# Shaping a Minibinder for a Metal-Dependent Transcriptional Regulator

The target is a metal-dependent transcriptional regulator from Clostridiaceae.

Target sequence: MHNIVDSSENYLEAIYRIKLNQQCVRSIDVANFLDLSKASVSRAMKKLKDSKLIDINNDAFIELTEEGKKIATSIYEKHMFLRQFFIKIGVDEAVADKDACKVEHVISEESFEKMKKYFNP

Starting binder sequence: SRMSRRERRQIIAALQFLIRAVRRALREAERQHHGSGGSSEAEAEELAEIIRRLERIIRRLASQ

Backbone model:
């Protein structure tokens, strides 16, 4: 059941995006950002830590590892490009963000790089 | 908008490439639906809706 949206990628991107506006990120921040239960997020954070994609310090702050940040920034780049592209062609901002969220996880690196060649404002 | 004809053609080409990428994902979701049952149906429908939206945008851009 991981063919449109990879839940790991969603969590990593969320942590990265929250850190753009906050110095410290806790599981409750991620739950609020994604509109998910704290229990679901807590379990997902443990899984990401076990996979060495995040670290959780003694104050319960979440940090991306180098590998976690690599994944998060890749997905964030796709998100921002697709969002701007949709807005430029006339899609409403809220719909553009939603569509970007769905497409960013399914588009291959090859397709994304070729798309950027056709649309470079 | 003050989009030039060249800029419009570039955007249409990018949309066509994007639709191809999403359609590839749709076919993969449809294969998984064939094998697994129900959950891939919702995913396939979401991808199909995105494709239809992008195709409508192409038609509007091409008609200008």
């Amino acid at each position: 059941m991981h063919n449109i949206v990879d839940s790991s990628e969603n969590y990593l991107e969320a942590i990265y995006r929250i850190k753009l506006n906050q110095q410290c990120v806790r599981s409750i921040d991620v739950a609020n950002f994604l509109d998910l239960s704290k229990a679901s997020v807590s379990r997902a954070m443990k899984k990401l830590k076990d996979s060495k994609l995040i670290d959780i310090n003694n104050d319960a702050f979440i940090e991306l590892t180098e590998e976690g940040k690599k994944i998060a920034t890749s997905i964030y780049e796709k998100h921002m490009f697709l969002r701007q592209f949709f807005i430029k062609i006339g899609v409403d901002e809220a719909v553009a963000d939603k569509d970007a969220c769905k497409v960013e996880h399914v588009i291959s690196e090859e397709s994304f790089e070729k798309m950027k060649k056709y649309f470079n404002p | 908008s003050r989009m030039s004809r060249r800029e419009r053609r570039q955007i249409i080409a990018a949309l066509q490439f994007l639709i191809r990428a999403v359609r590839r994902a749709l076919r993969e979701a449809e294969r998984q639906h064939h094998g697994s049952g129900g959950s891939s149906e919702a995913e396939a429908e979401e991808l199909a809706e995105i494709i239809r939206r992008l195709e409508r945008i192409i038609r509007r851009l091409a008609s200008q």

All structures and outcomes described here are computed predictions, and none has been measured.

## 1. Variant Q10G

The model says that Q10G strengthens the interface with the target. Gln10, in the binder's first helix, only grazes target Tyr118, and Gly10 does the same. Removing a flexible polar side chain may ease the fit beside the aromatic ring, but the contacts do not explain the gain. This variant becomes the parent, the design on which further mutations are made and against which they are judged.

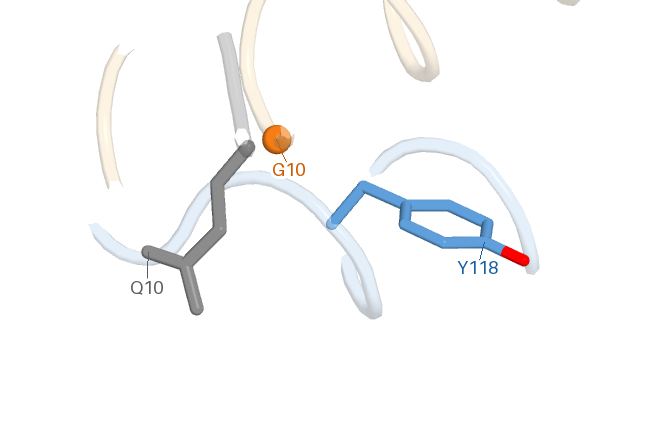
Q10G beside target Tyr118, with the old side chain in gray, the new residue in orange and the target in blue. Throughout, dashed lines are the polar contacts of just the one model drawn; a bond that most other predictions lack is treated as absent in the text.

## 2. Variant A14V

Against the parent, A14V is predicted to win on binding. Ala14, in helix 1 of the binder, rests against target Phe85. Valine keeps that contact and extends to target Met115 and Tyr118. Nearby, binder Phe17 now meets target Met115, and binder Leu18 reaches target Ile107.

The branched side chain probably fills hydrophobic space that alanine leaves empty, shielding more nonpolar surface from water. Val14 is carried forward.

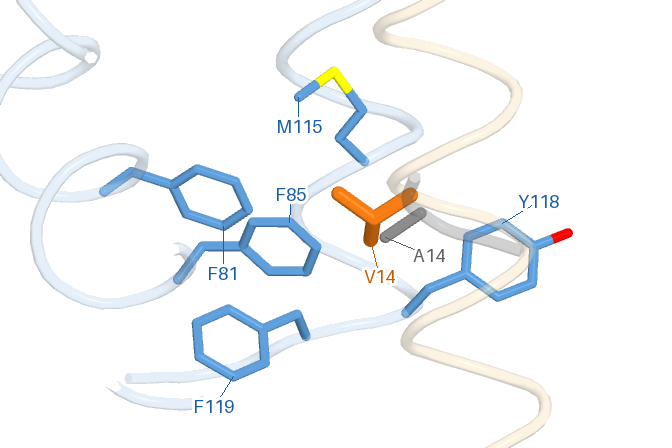
A14V among target Phe81, Phe85, Met115, Tyr118 and Phe119.

## 3. Variant I11F, I50E

For I11F with I50E, the model returns improved binding. In binder helix 1, Ile11 touches target Phe85 and Ile89, and the broader Phe11 also covers target Lys88 and Phe119. In helix 2, Ile50 lies against target Lys102 and Val103. Glu50 keeps only the valine contact and brings its negative charge close to that of target Asp99. Elsewhere, binder Ala21 gains target Val106 and binder Leu54 gains target Phe86, while binder Glu7 loses its salt bridge to target Lys88.

The wider aromatic surface plausibly outweighs the less favorable electrostatics, although the two mutations are not separated here. Both enter the parent.

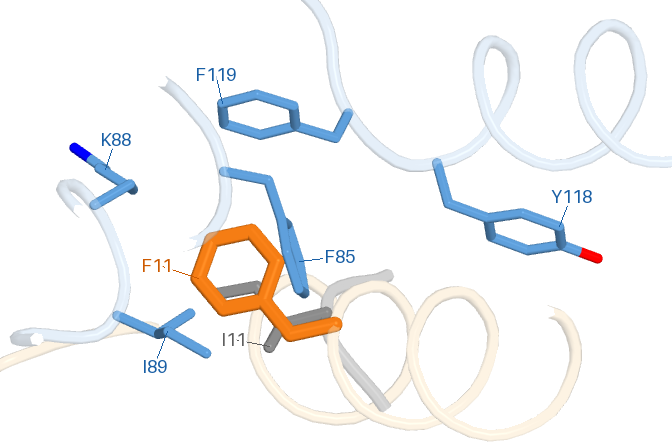
I11F with target Phe85, Lys88, Ile89, Tyr118 and Phe119.

## 4. Variant V14I, F17E

The V14I and F17E mutations together boost predicted affinity. Both helix 1 positions keep their partners: Ile14 contacts target Phe85, Met115 and Tyr118, and Glu17 lies along target Lys114 and Met115.

The extra carbon of isoleucine may fill its site more fully, and glutamate may suit the neighborhood of a lysine, though no salt bridge appears. The unchanged contacts cannot say which matters. Both mutations are retained.

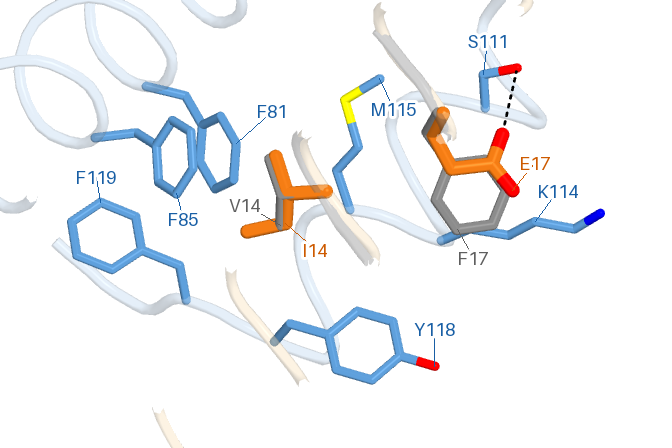
V14I and F17E facing target Phe85, Lys114, Met115, Tyr118 and their neighbors.

## 5. Variant E17A

The computed binding outlook for E17A is negative. Shortening this helix 1 side chain preserves its contact with target Met115 but gives up target Lys114. A new contact between binder Ala25 and target Ile4 does not compensate. Alanine is probably too short to cover this stretch of the target, and the parent keeps Glu17.

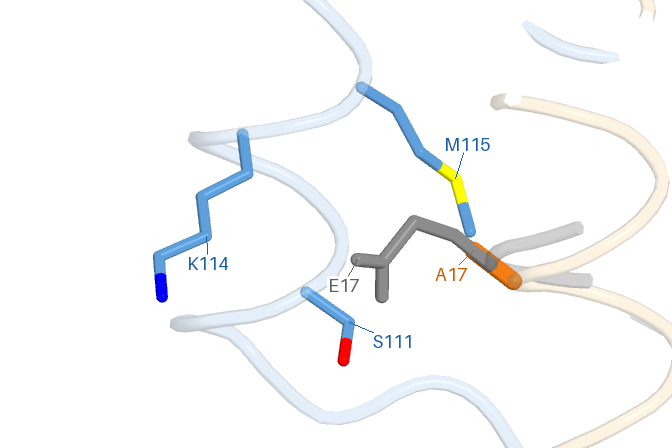
E17A next to target Ser111, Lys114 and Met115.

## 6. Variant F11H, V22P, R24A

With F11H, V22P and R24A, the binder's predicted hold on the target loosens drastically. All three lie in helix 1. In the parent, Phe11 covers target Phe85, Lys88, Ile89 and Phe119, whereas Val22 merely brushes target Val103 and Val106, and Arg24 skims target Ser108 and Ser111.

The variant cannot be placed reliably on the target, so its contacts are unknown. Histidine brings polarity to a largely nonpolar patch, and proline, lacking a backbone amide hydrogen, tends to break a helix. Either could contribute, but no single mutation can be blamed. None is kept.

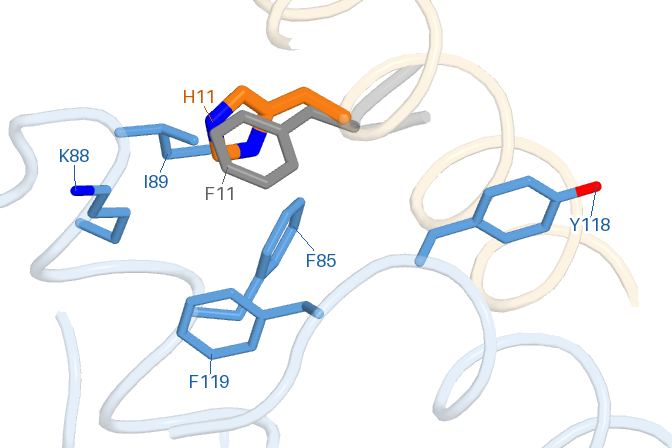
F11H, with the variant laid onto the parent's pose, near target Phe85, Lys88, Ile89, Tyr118 and Phe119.

## 7. Variant L18A

According to the model, L18A severely weakens the interface. Leu18 projects from binder helix 1 into a cluster formed by target Leu82, Phe86, Ile107 and Met115. Alanine loses all of these and touches only target Val103. Contacts from helix 2 also change, as binder Glu50 trades its packing against target Val103 for Lys102, and binder Glu43 leaves target Ile4.

This single mutation marks Leu18 as an anchor, whose removal probably leaves a hydrophobic cavity unfilled. The parent stands.

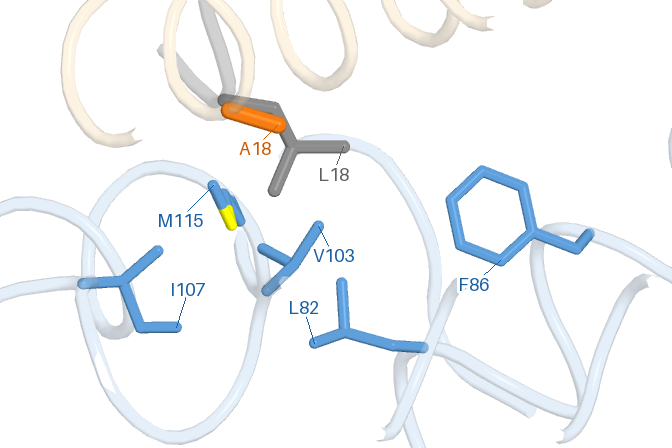
L18A amid target Leu82, Phe86, Val103, Ile107 and Met115.

## 8. Variant E17I, L47F, R53H

Set against the parent, the combination of E17I, L47F and R53H is expected to win on binding. In binder helix 1, Ile17 keeps target Met115 and exchanges target Lys114 for Ser111. In helix 2, Leu47 touches target Ile4, whereas Phe47 leans on target Val106. The salt bridge from binder Arg53 to target Asp99 gives way to a hydrogen bond from His53.

Better nonpolar coverage may account for the gain, though the credit belongs to the set. Position 17 evidently does not require a charge, which suggests that alanine falls short there for lack of size. All three mutations pass into the parent.

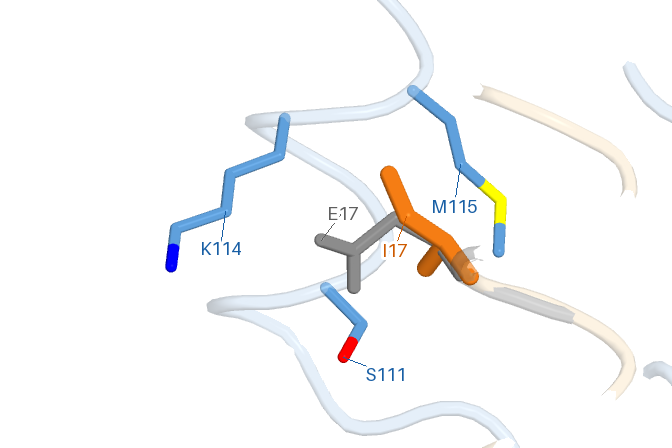
E17I alongside target Ser111, Lys114 and Met115.

## 9. Variant M3F

For M3F, the model returns essentially unaltered binding. Met3 sits in a binder loop and has no lasting contact with the target. Phe3 reaches target Lys88 and Ile89, while binder Phe11 loses target Phe119. The gain and loss may cancel, or the cost of ordering a loop may absorb the benefit. The mutation is not adopted.

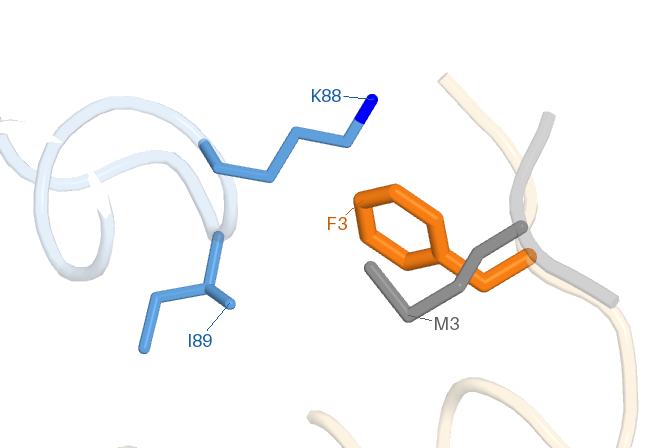
M3F near target Lys88 and Ile89.

## 10. Variant A21W, E50R, I57H

The A21W, E50R and I57H mutations heavily compromise predicted affinity. In binder helix 1, Ala21 touches only target Val106. Trp21 adds target Ile107, Ser108 and Ser111, with a hydrogen bond to the last. In helix 2, Glu50 forms a salt bridge with target Lys102 and touches Val103, whereas Arg50 pairs with target Asp99 and lies along Lys102. His57, like Ile57, meets target Ile89. Binder Ile17 loses target Ser111, and target Val103 gains binder Leu18 but loses binder Val22.

New contacts need not mean a better fit. Tryptophan may crowd a closely fitting region, and histidine may be too polar for its site, but the causes are not isolated. The variant is set aside.

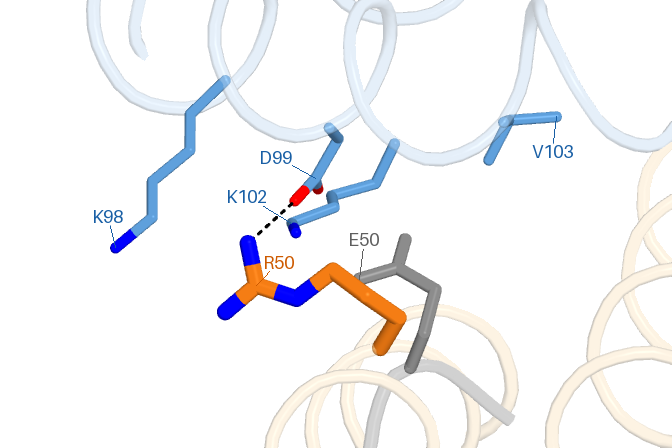
E50R with target Lys98, Asp99, Lys102 and Val103.

## 11. Variant I58K

The predicted binding outlook for I58K is roughly neutral. Neither isoleucine nor lysine at this helix 2 position engages the target consistently, and the only new contact is binder Glu50 settling against target Lys102. The charge is presumably tolerated because it lies outside the interface. The parent retains Ile58.

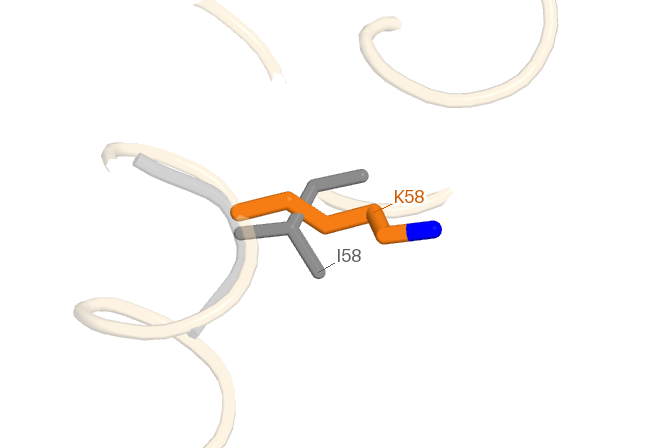
I58K on the binder, with no target residue close enough to be drawn.

## 12. Variant V22L, E43P

With V22L and E43P, the binder's modelled hold on the target is about the same. In helix 1, Leu22 keeps valine's contact with target Val103 and adds Val106. In helix 2, Glu43 has no persistent partner in this parent, and Pro43 only grazes target Ile4. Binder Glu50 again settles against target Lys102.

The added packing brings no evident net benefit, perhaps because it is peripheral or because the proline offsets it. Neither mutation is carried forward.

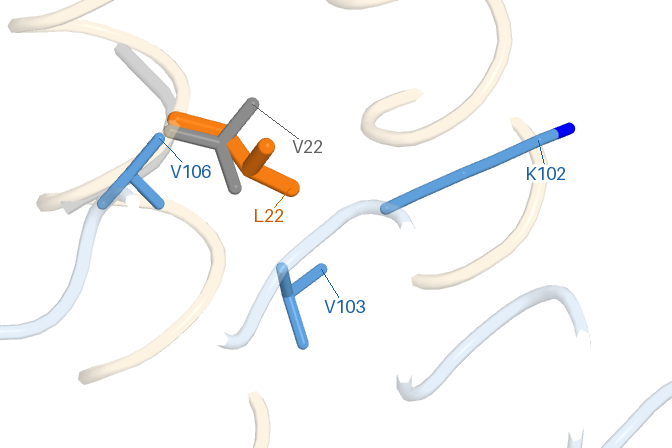
V22L opposite target Lys102, Val103 and Val106.

## 13. Variant L18Y, L54Y

The model says that L18Y with L54Y greatly weakens the interface, and the binder adopts a different pose. In helix 1, Tyr18 abandons the leucine's site among target Leu82, Phe86, Ile107 and Met115 for target Ile4, Lys102, Val103 and Val106. In helix 2, Tyr54 keeps the contact of Leu54 with target Phe86, adds target Val103 and Asp99, and hydrogen-bonds to the aspartate.

The hydrophobic center probably cannot accommodate this pair of larger, hydroxyl-bearing rings, although their separate effects are unknown. Both leucines stay.

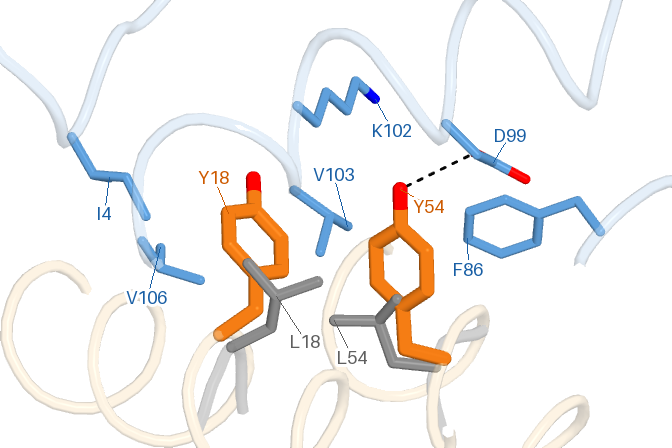
L18Y and L54Y, with the parent laid onto the variant's pose, among target Ile4, Phe86, Asp99, Lys102, Val103 and Val106.

## 14. Variant E50L

Against the parent, E50L is predicted to roughly tie on binding. Glu50, in binder helix 2, touches target Val103 and forms a salt bridge with target Lys102, but also sits near the like charge of target Asp99. Leucine removes both attraction and repulsion and rests against the same lysine and valine. Binder Val22 loses target Val103.

These effects appear to balance, so the salt bridge seems dispensable. Glu50 remains in the parent.

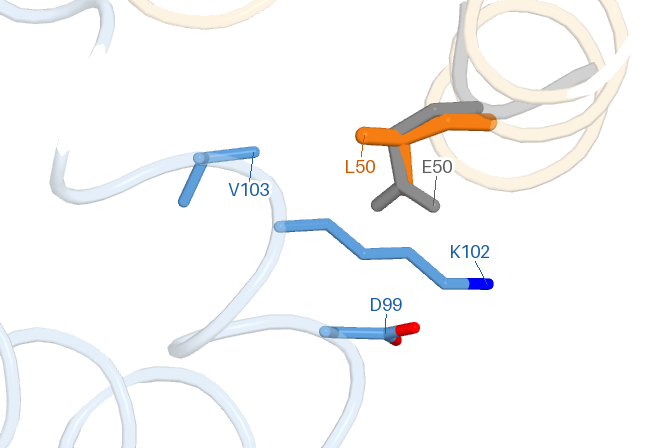
E50L beside target Asp99, Lys102 and Val103.

## 15. Variant I14E, R24Q

For I14E with R24Q, the model returns sharply impaired binding. Both lie in binder helix 1. Glu14 keeps isoleucine's contacts with target Phe85 and Met115 but loses Tyr118, while neither Arg24 nor Gln24 steadily engages the target. The disturbance spreads along the helix: binder Ala13 loses target Tyr118, binder Leu18 trades target Ile107 for Val103, and binder Val22 loses target Val103.

The likeliest cause is the cost of stripping water from a carboxylate in a hydrophobic site, although I14E is not tested alone. The parent is unchanged.

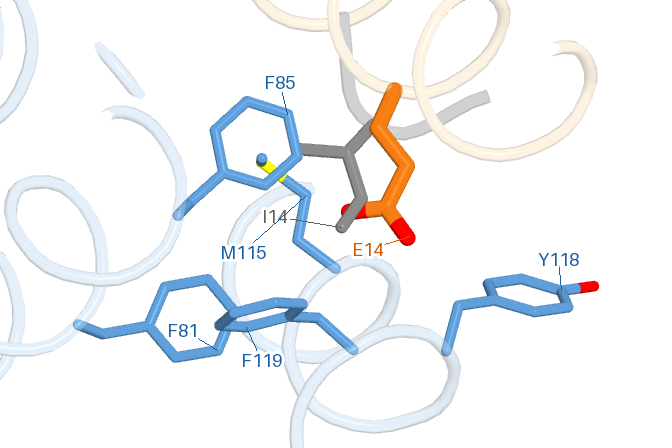
I14E among target Phe81, Phe85, Met115, Tyr118 and Phe119.

## 16. Variant Q16E, L18M, I57L

The Q16E, L18M and I57L mutations leave predicted affinity about where it is. In binder helix 1, position 16 has no stable target contact before or after. Met18 keeps leucine's contacts with target Leu82, Phe86 and Met115, and replaces target Ile107 with Phe85 and Val103. In helix 2, position 57 shifts from target Ile89 to Phe86 and Val91, and binder Leu61 takes up target Ile89. Binder Glu50 gains packing against target Lys102, while binder Val22 loses target Val103.

The center seems able to repack around nonpolar side chains of similar size. With no clear gain, these mutations are not retained.

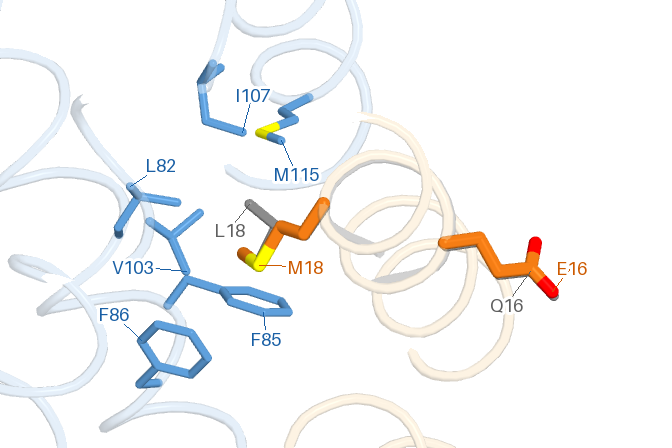
L18M and Q16E with target Leu82, Phe85, Phe86, Val103, Ile107 and Met115.

## The resulting design

The best design overall is variant 8, which is predicted to bind far better than the starting binder and has a confidently modelled interface. It differs from the start by Q10G, I11F, A14I, F17I, L47F, I50E and R53H.

Final binder sequence: SRMSRRERRGFIAILQILIRAVRRALREAERQHHGSGGSSEAEAEEFAEEIRHLERIIRRLASQ

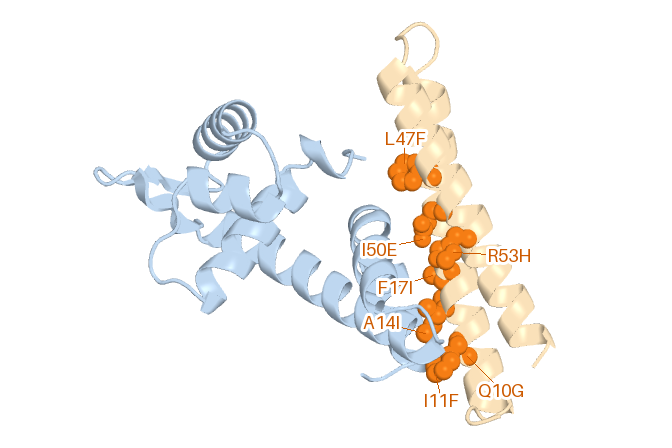
The whole final complex, with the target in pale blue, the binder in pale orange and the side chains that differ from the start as orange spheres.

## What the target asks of a binder

The predictions favor a continuous, closely fitted hydrophobic face on binder helix 1. Position 18 calls for a medium-sized nonpolar side chain against target Leu82, Phe86 and Met115. Leucine serves, and methionine appears tolerated. Position 14 favors a branched residue, valine or isoleucine, against target Phe85, Met115 and Tyr118. Position 17 does better with more reach than alanine offers, and glycine is preferred to glutamine at position 10. Phenylalanine at 11 appears to suit the patch around target Phe85 and Ile89, though its support comes from combined mutations.

Binder helix 2 completes the nonpolar surface, with Phe47 on target Val106, Leu54 on target Phe86 and Ile57 on target Ile89, while His53 offers a hydrogen bond to target Asp99. Salt bridges appear secondary, since binder position 50 accepts glutamate and leucine about equally.

The predictions argue most directly against shrinking binder Leu18. Combined mutations also counsel against a charge at binder position 14, paired tyrosines at 18 and 54, and a proline within helix 1. Less certainly, they warn against great bulk at 21 and histidine at 11 or 57. Filling the hydrophobic center with side chains of the proper size appears to count for more than adding contacts around its edge.